Target, a DUF4251 domain-containing protein from Flavobacteriales: MFLTSCFSTRSVIDDNFLVDDSSYSIEGNYSITFYFPQPYGEMYADLEIYFEDNDIKSKVYWFDGEEYILIKINKTELIDNTVFIDLVDQEVGNVEMEVYFVDANSISGFYAGQFRLKGERIK

Starting binder, a nanobody (VHH): QVQLQESGGGVVGPGGSLRLACAFSGRTSSIKIMAWFRQTPGEERDFVAAIKVGSGSTSYGDFVEGRFTITRDNAKNTVNLQMNFLKPEDTADYYCAASTNRVPYPGDLYWGQGTQVTVSS

Co-folded model of the target and the binder:
């Protein structure tokens, strides 16, 4: 993740009020837990956030119980401190994930506007 | 379409054991979750146990307190519920359920017809 670690977050938004002295970028890999009602329960995915040519991008790998499956992403947007990910769930169609950065290592959010998710940075 | 048929219900004394089975038929290859629920007259159905087909991971309702075990038969289209240390409070109709989805949406569960478990002194 070489090019985006140094400048992409800064340059993307001309963010005058954000000198990144917090010493973290939102780029990275996160382990996600979804909290669905029973009998669905806890479900898992990996989320990657990165920048490509000043555009925020994401990848979501859904854990099917044996392997991680890459999910089609229609759009990724950063608005304020929230990342919105429009994805195509294999079973229910178009779904939006909202991801809030709690701190350098932790995220919180919602799947489909109602099911809570939490995550932790992996690397 | 998936069909579910429960068996193994009956009458047992407190502290006893029963083993329920659920046979799945039809388009069973699409099943992602197999589960047990229970219901007493006038109550909503309570979650008892679930097993995820892919990972084999299990979950249980709080009232189970380690007394029940859900297992999936390896090569068969069946799921079992071993119930130990049964209490009068466990008296209910037990329903097998299945979902072809990993995530919830309305009307996505298939249900069996139920099997009665009665725990009485």
């Amino acid at each position: 993740m070489f090019l985006t670690s140094c400048f992409s977050t800064r340059s993307v938004i001309d963010d005058n009020f954000l000198v990144d002295d917090s010493s973290y970028s939102i780029e990275g890999n996160y382990s996600i837990t979804f909290y669905f009602p029973q009998p669905y329960g806890e479900m898992y995915a990996d989320l990657e956030i990165y920048f490509e040519d000043n555009d925020i991008k994401s990848k979501v790998y859904w854990f099917d119980g044996e392997e991680y499956i890459l999910i089609k992403i229609n759009k990724t947007e950063l608005i304020d401190n929230t990342v919105f990910i429009d994805l195509v769930d294999q079973e229910v169609g178009n779904v939006e994930m909202e991801v809030y950065f709690v701190d350098a290592n932790s995220i919180s959010g919602f799947y489909a506007g109602q099911f809570r998710l939490k995550g932790e940075r992996i690397k | 379409q998936v069909q579910l048929q429960e068996s193994g219900g009956g009458v047992v004394g407190p502290g006893g054991s029963l083993r329920l089975a659920c046979a799945f038929s039809g388009r069973t290859s699409s099943i992602k979750i197999m589960a047990w629920f229970r219901q007493t007259p006038g109550e909503e159905r309570d979650f008892v146990a679930a097993i995820k087909v892919g990972s084999g991971s299990t979950s249980y309702g709080d009232f189970v307190e380690g007394r029940f075990t859900i297992t999936r038969d390896n090569a068969k289209n069946t799921v079992n519920l071993q119930m130990n240390f049964l209490k009068p409070e466990d008296t209910a109709d037990y329903y097998c359920a299945a979902s072809t989805n990993r995530v919830p949406y309305p009307g996505d569960l298939y249900w069996g017809q139920g099997t009665q478990v009665t725990v009485s002194s």

Residues are numbered sequentially along each chain, not by an antibody scheme. At the start, the binder's framework and all three CDR loops gather around the target loop carrying Gln38, Pro39 and Tyr40. CDR3 also reaches the target's Phe36, Trp62, Val92 and Phe115, and the acidic Asp64 and Glu91. All structures and outcomes here are computed predictions of the interface, not measurements.

Problem: How does P104I, in CDR3, affect the starting binder?

Solution: It is predicted to perform far worse. The binder's Pro104 nestles against the target's Phe36, Pro37, Tyr40 and Phe115. Isoleucine is also hydrophobic, but it is branched and lacks proline's backbone restraint. The variant cannot be placed on the target with confidence, so the cause remains uncertain.

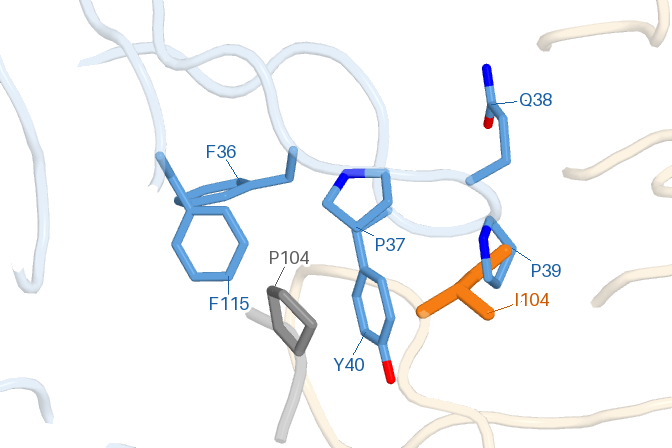
P104I laid onto the earlier pose near the target's Phe36, Pro37, Tyr40 and Phe115, with the old side chain gray, the new one orange and target residues blue. The close-ups each come from a single predicted structure, whose polar contacts are dashed; the text counts only contacts that most of the models share.

Problem: Does N101D, in CDR3, weaken the interaction with the target?

Solution: No, the predicted interaction is essentially unaffected. The binder's Asn101 rests against the target's Glu91. Aspartate touches Val92 instead and brings a negative charge close to the target's Asp89 and Glu91, while the binder's Arg102 loses its salt bridge to Glu91. New contacts from CDR3 to the target's Val92, Tyr111 and Ala112 may compensate.

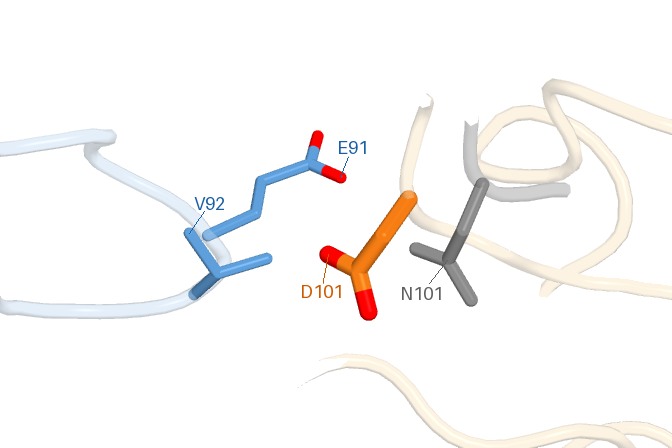
N101D beside the target's Glu91 and Val92.

Problem: Would the P104Q variant bind less well than the starting design?

Solution: No, it is expected to bind about as well. Glutamine keeps proline's contact with the target's Tyr40 but gives up Phe36, Pro37 and Phe115. The binder's Arg102 and Asp108 also lose hydrogen bonds. The contacts do not explain why these losses cost so little.

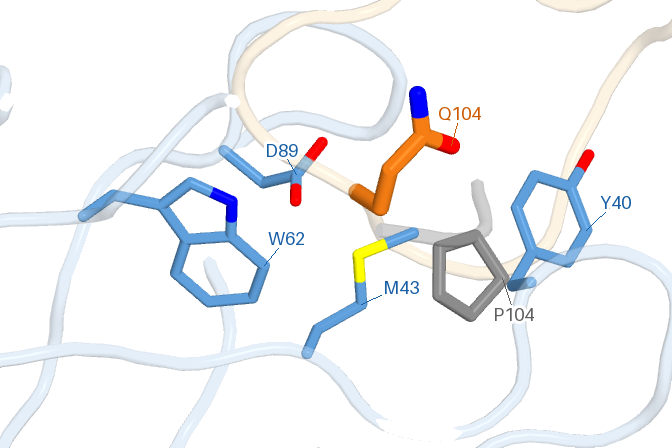
P104Q near the target's Tyr40, Met43, Trp62 and Asp89, with the old binder laid onto the new pose.

Problem: Does S99T, in CDR3, make the association less stable?

Solution: No, modelled stability is about the same. Threonine adds a methyl group and leans on the target's Tyr40 just as serine does. Nearby, the binder's Arg102 gains a salt bridge to the target's Asp89 but loses its backbone hydrogen bond to Glu91, apparently part of an even trade.

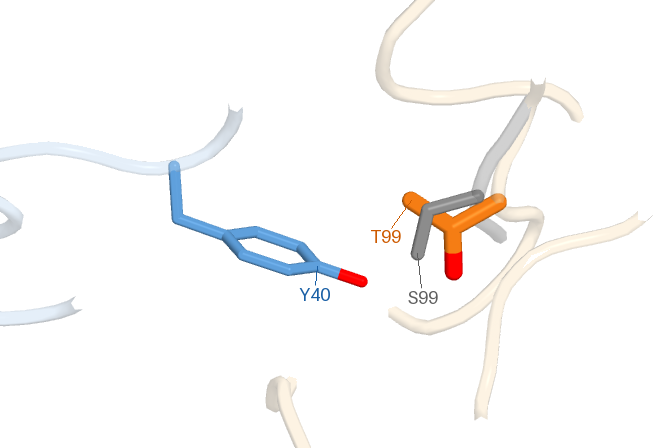
S99T beside the target's Tyr40, with the old binder laid onto the new pose.

Problem: How does V103I, in CDR3, compare with the best design so far, still the starting one?

Solution: It probably matches it. Both side chains lie against the target's Phe36, Trp62 and Val92, although the isoleucine variant lacks the backbone hydrogen bond to Glu91. The extra carbon finds no new partner.

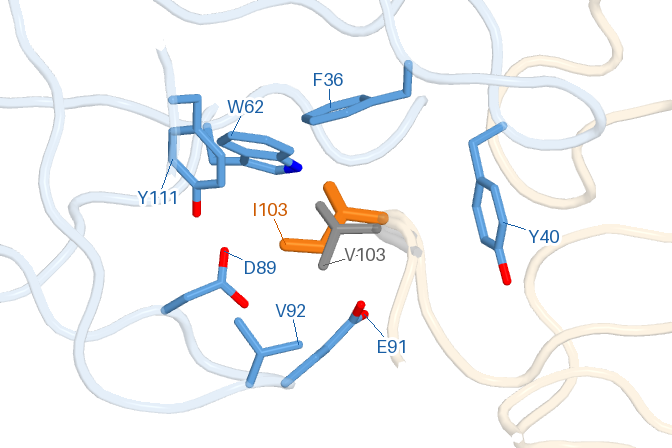
V103I among the target's Phe36, Trp62, Glu91 and Val92.

Problem: Does N101Y weaken the interaction?

Solution: No, the interaction is predicted to tighten. Tyrosine keeps asparagine's contact with the target's Glu91 and extends to Val92. Its broad ring plausibly covers more surface without bringing a negative charge to this acidic area. N101Y is carried forward.

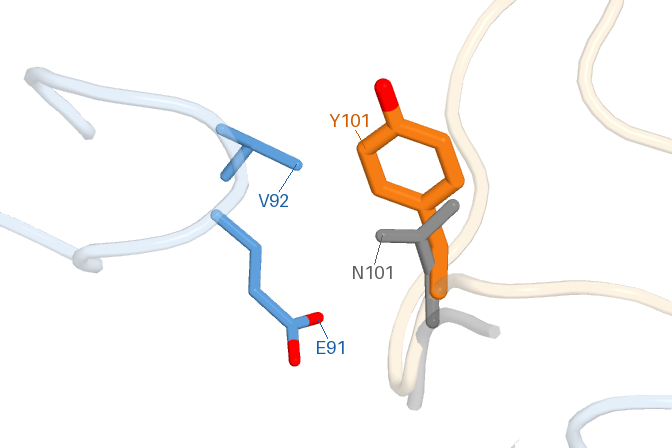
N101Y beside the target's Glu91 and Val92.

Problem: Would adding V103G make the binder hold the target less well?

Solution: No, it is predicted to bind far better. Valine sits against the target's Phe36, Trp62 and Val92, whereas glycine only grazes Trp62 and the stretch from Asp89 to Glu91. The pose shifts, however. The binder's Lys32 gains a salt bridge to the target's Asp64, and its Tyr101 moves from Glu91 and Val92 to Tyr40 and Met43.

In the new pose, the binder's Pro104 lies among the target's Phe34, Phe36, Trp62, Ile71 and Tyr111. Glycine's small size and flexibility may let CDR3 settle this way. V103G is carried forward with N101Y.

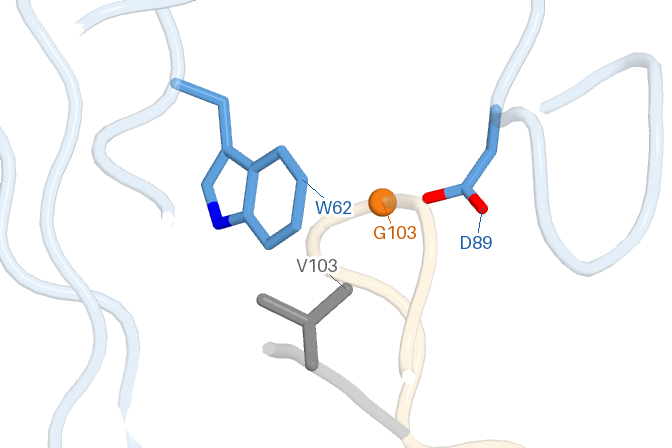
V103G near the target's Trp62 and Asp89, with the old binder laid onto the new pose.

Problem: Does R102N, in CDR3, make the association less stable?

Solution: Yes, the modelled association becomes less stable. Like arginine, asparagine touches the target's Gln90 and makes a backbone hydrogen bond to Glu91, but the binder's Tyr101 loses contact with the target's Asp64. Removing a positive charge beside an acidic surface may also contribute. Arg102 stays.

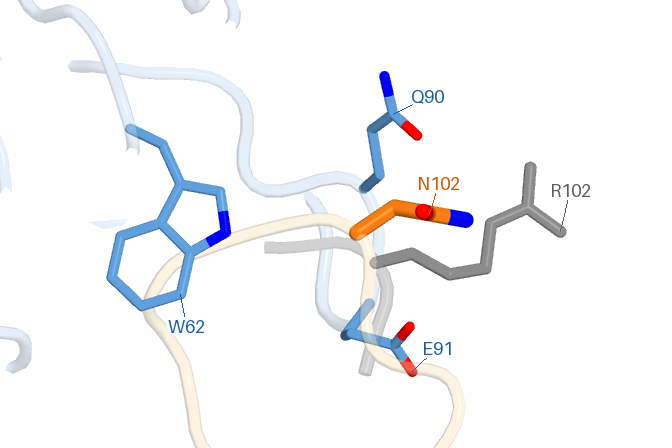
R102N near the target's Trp62, Gln90 and Glu91.

Problem: How does Y101P compare with the best design so far?

Solution: It probably outperforms it. The binder's Tyr101 touches the target's Tyr40, Met43, Trp62 and Asp64, and hydrogen-bonds to the Asp64 backbone. Proline keeps only Trp62. The binder's Ser99 also lets go of the target's Tyr40, while its Lys32 gains a salt bridge to Glu66. That bridge, or a stiffer loop beside Gly103, may outweigh the losses. Pro101 is carried forward with Gly103.

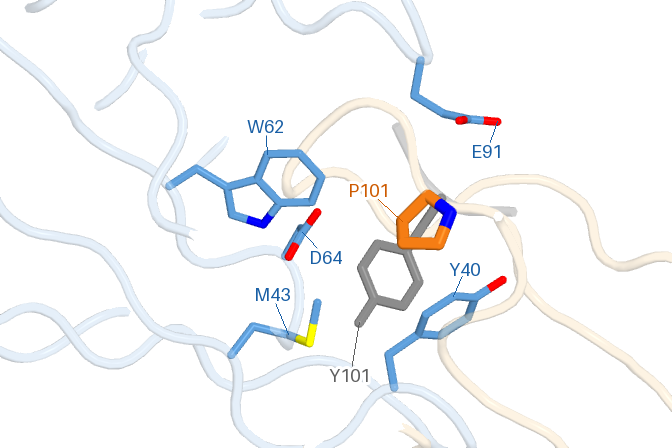
Y101P among the target's Tyr40, Met43, Trp62, Asp64 and Glu91.

Problem: Does G107I, in CDR3, weaken the interaction?

Solution: Yes, it is predicted to weaken it. Isoleucine keeps glycine's backbone hydrogen bond to the target's Tyr40, adds one to Glu91 and touches Val92. Neighbouring contacts rearrange, though: the binder's Ile33 leaves the target's Pro39, Pro104 leaves Phe36, and Tyr105 trades Val92 for Phe36. The branched side chain may disturb more than it adds.

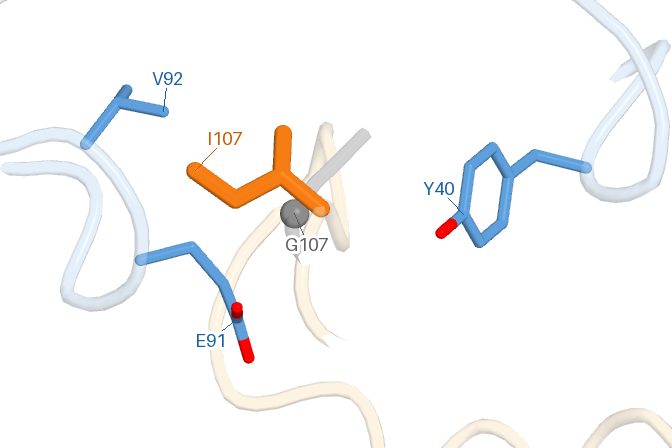
G107I near the target's Tyr40, Glu91 and Val92.

Problem: Would the G107P variant bind less well than the best design so far?

Solution: No, its computed binding is about the same. Proline preserves the backbone hydrogen bond to the target's Tyr40 and rests against Tyr40 and Glu91. The binder's Ser99 regains Tyr40, while its Pro104 loses the target's Phe36. A compact ring seems easier to accommodate here than isoleucine, but Gly107 stays.

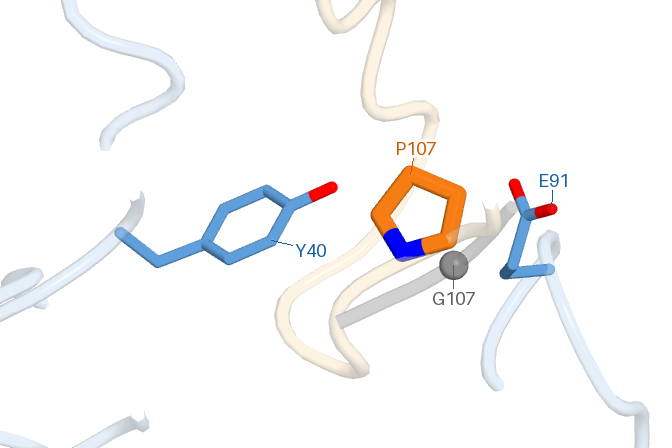
G107P beside the target's Tyr40 and Glu91.

Problem: Does P104G make the association less stable?

Solution: Yes, it is predicted to be far less stable. The binder's Pro104 now occupies the hydrophobic cluster of the target's Phe34, Phe36, Trp62, Ile71 and Tyr111. Glycine loses these contacts and merely brushes Asp89, and the binder's Pro101 comes away from Trp62. The change probably both vacates the cluster and loosens the loop.

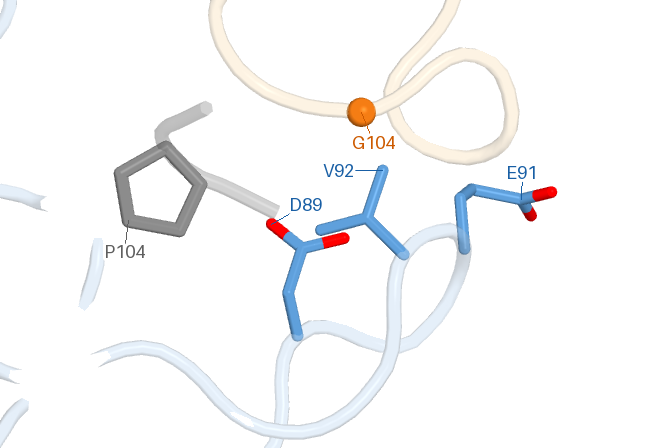
P104G near the target's Asp89, Glu91 and Val92, with the old binder laid onto the new pose.

Problem: How does S59E, in CDR2, compare with the best design so far?

Solution: It probably performs on a par with it. The binder's Ser59 hydrogen-bonds to the target's Gln38, which the longer glutamate hardly reaches. This bond appears to contribute little, and the change is not kept.

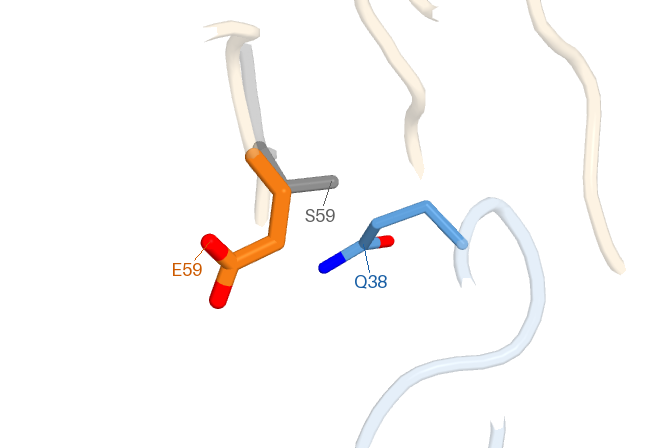
S59E beside the target's Gln38.

Problem: Does G54V, in CDR2, weaken the interaction?

Solution: No, the modelled interaction is essentially unchanged. Glycine only skims the target's Gly65 and Glu66, while valine makes fuller contact with both. However, the binder's Lys32 loses its salt bridge to the target's Asp64, which may cancel the gain. Gly54 stays.

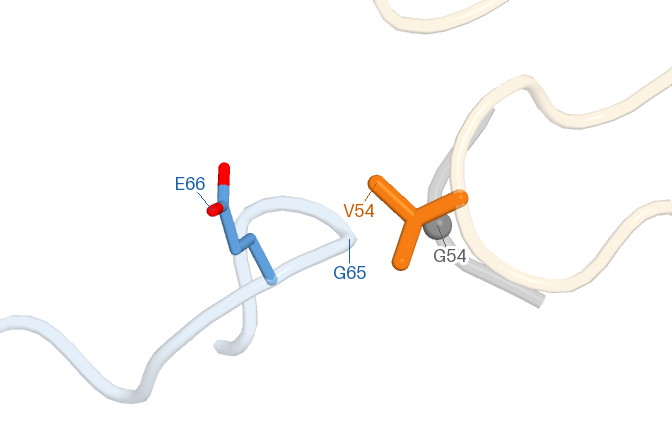
G54V beside the target's Gly65 and Glu66.

Problem: Would the P104N variant bind less well than the best design so far?

Solution: Yes, it is expected to bind far less well. Asparagine replaces proline's close hydrophobic fit with glancing contacts to the target's Trp62, Leu87, Tyr111 and Asp89 to Glu91. The binder's Pro101 loses the target's Trp62, and its Arg102 loses Gln90. A polar amide seems ill suited to this cluster. Glutamine's earlier tolerance comes from a design with Val103, where position 104 sits differently.

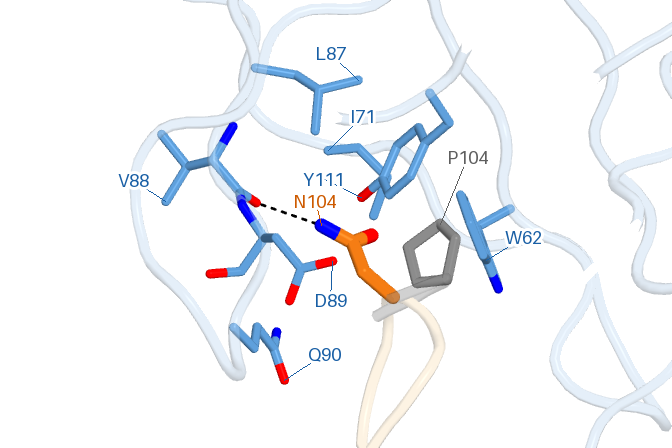
P104N among the target's Trp62, Ile71, Leu87, Asp89, Gln90 and Tyr111.

The best design overall differs from the start by N101P, reached through tyrosine, and V103G. It is predicted to bind far better than the starting design, and its interface is modelled with confidence.

Final binder: QVQLQESGGGVVGPGGSLRLACAFSGRTSSIKIMAWFRQTPGEERDFVAAIKVGSGSTSYGDFVEGRFTITRDNAKNTVNLQMNFLKPEDTADYYCAASTPRGPYPGDLYWGQGTQVTVSS

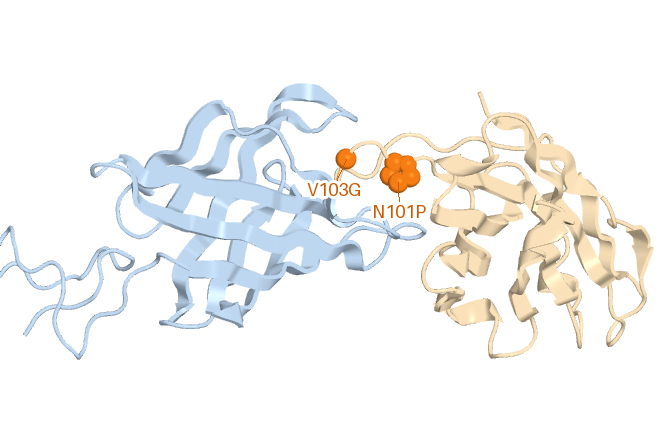
The whole final complex, with the target pale blue, the binder pale orange and the side chains that differ from the start shown as orange spheres.

For this target, the predictions favor a CDR3 that seats a compact, nonpolar ring, Pro104, among the target's Phe34, Phe36, Trp62, Ile71 and Tyr111. They favor glycine at binder position 103, apparently to permit that fit, and proline at 101, against Trp62. The binder's Tyr105 and Pro106 extend the hydrophobic contact to the target's Val92 and Phe115.

Around this core, the predicted interface pairs positive side chains with the target's acids: the binder's Lys32 with Asp64 and Glu66, and its Arg102 with Glu91. The target's Pro39 is cradled by the binder's hydrophobic Ile33, Ala35, Phe37, Phe47, Ala50 and Leu109, and the binder's Lys52 hydrogen-bonds to the backbone of Tyr40 and Glu42, though none of these supporting residues is varied here.

In the final pose, the predictions argue against glycine or asparagine at binder position 104, asparagine in place of Arg102, and isoleucine at 107. They favor a well-seated loop over extra contacts at any single residue.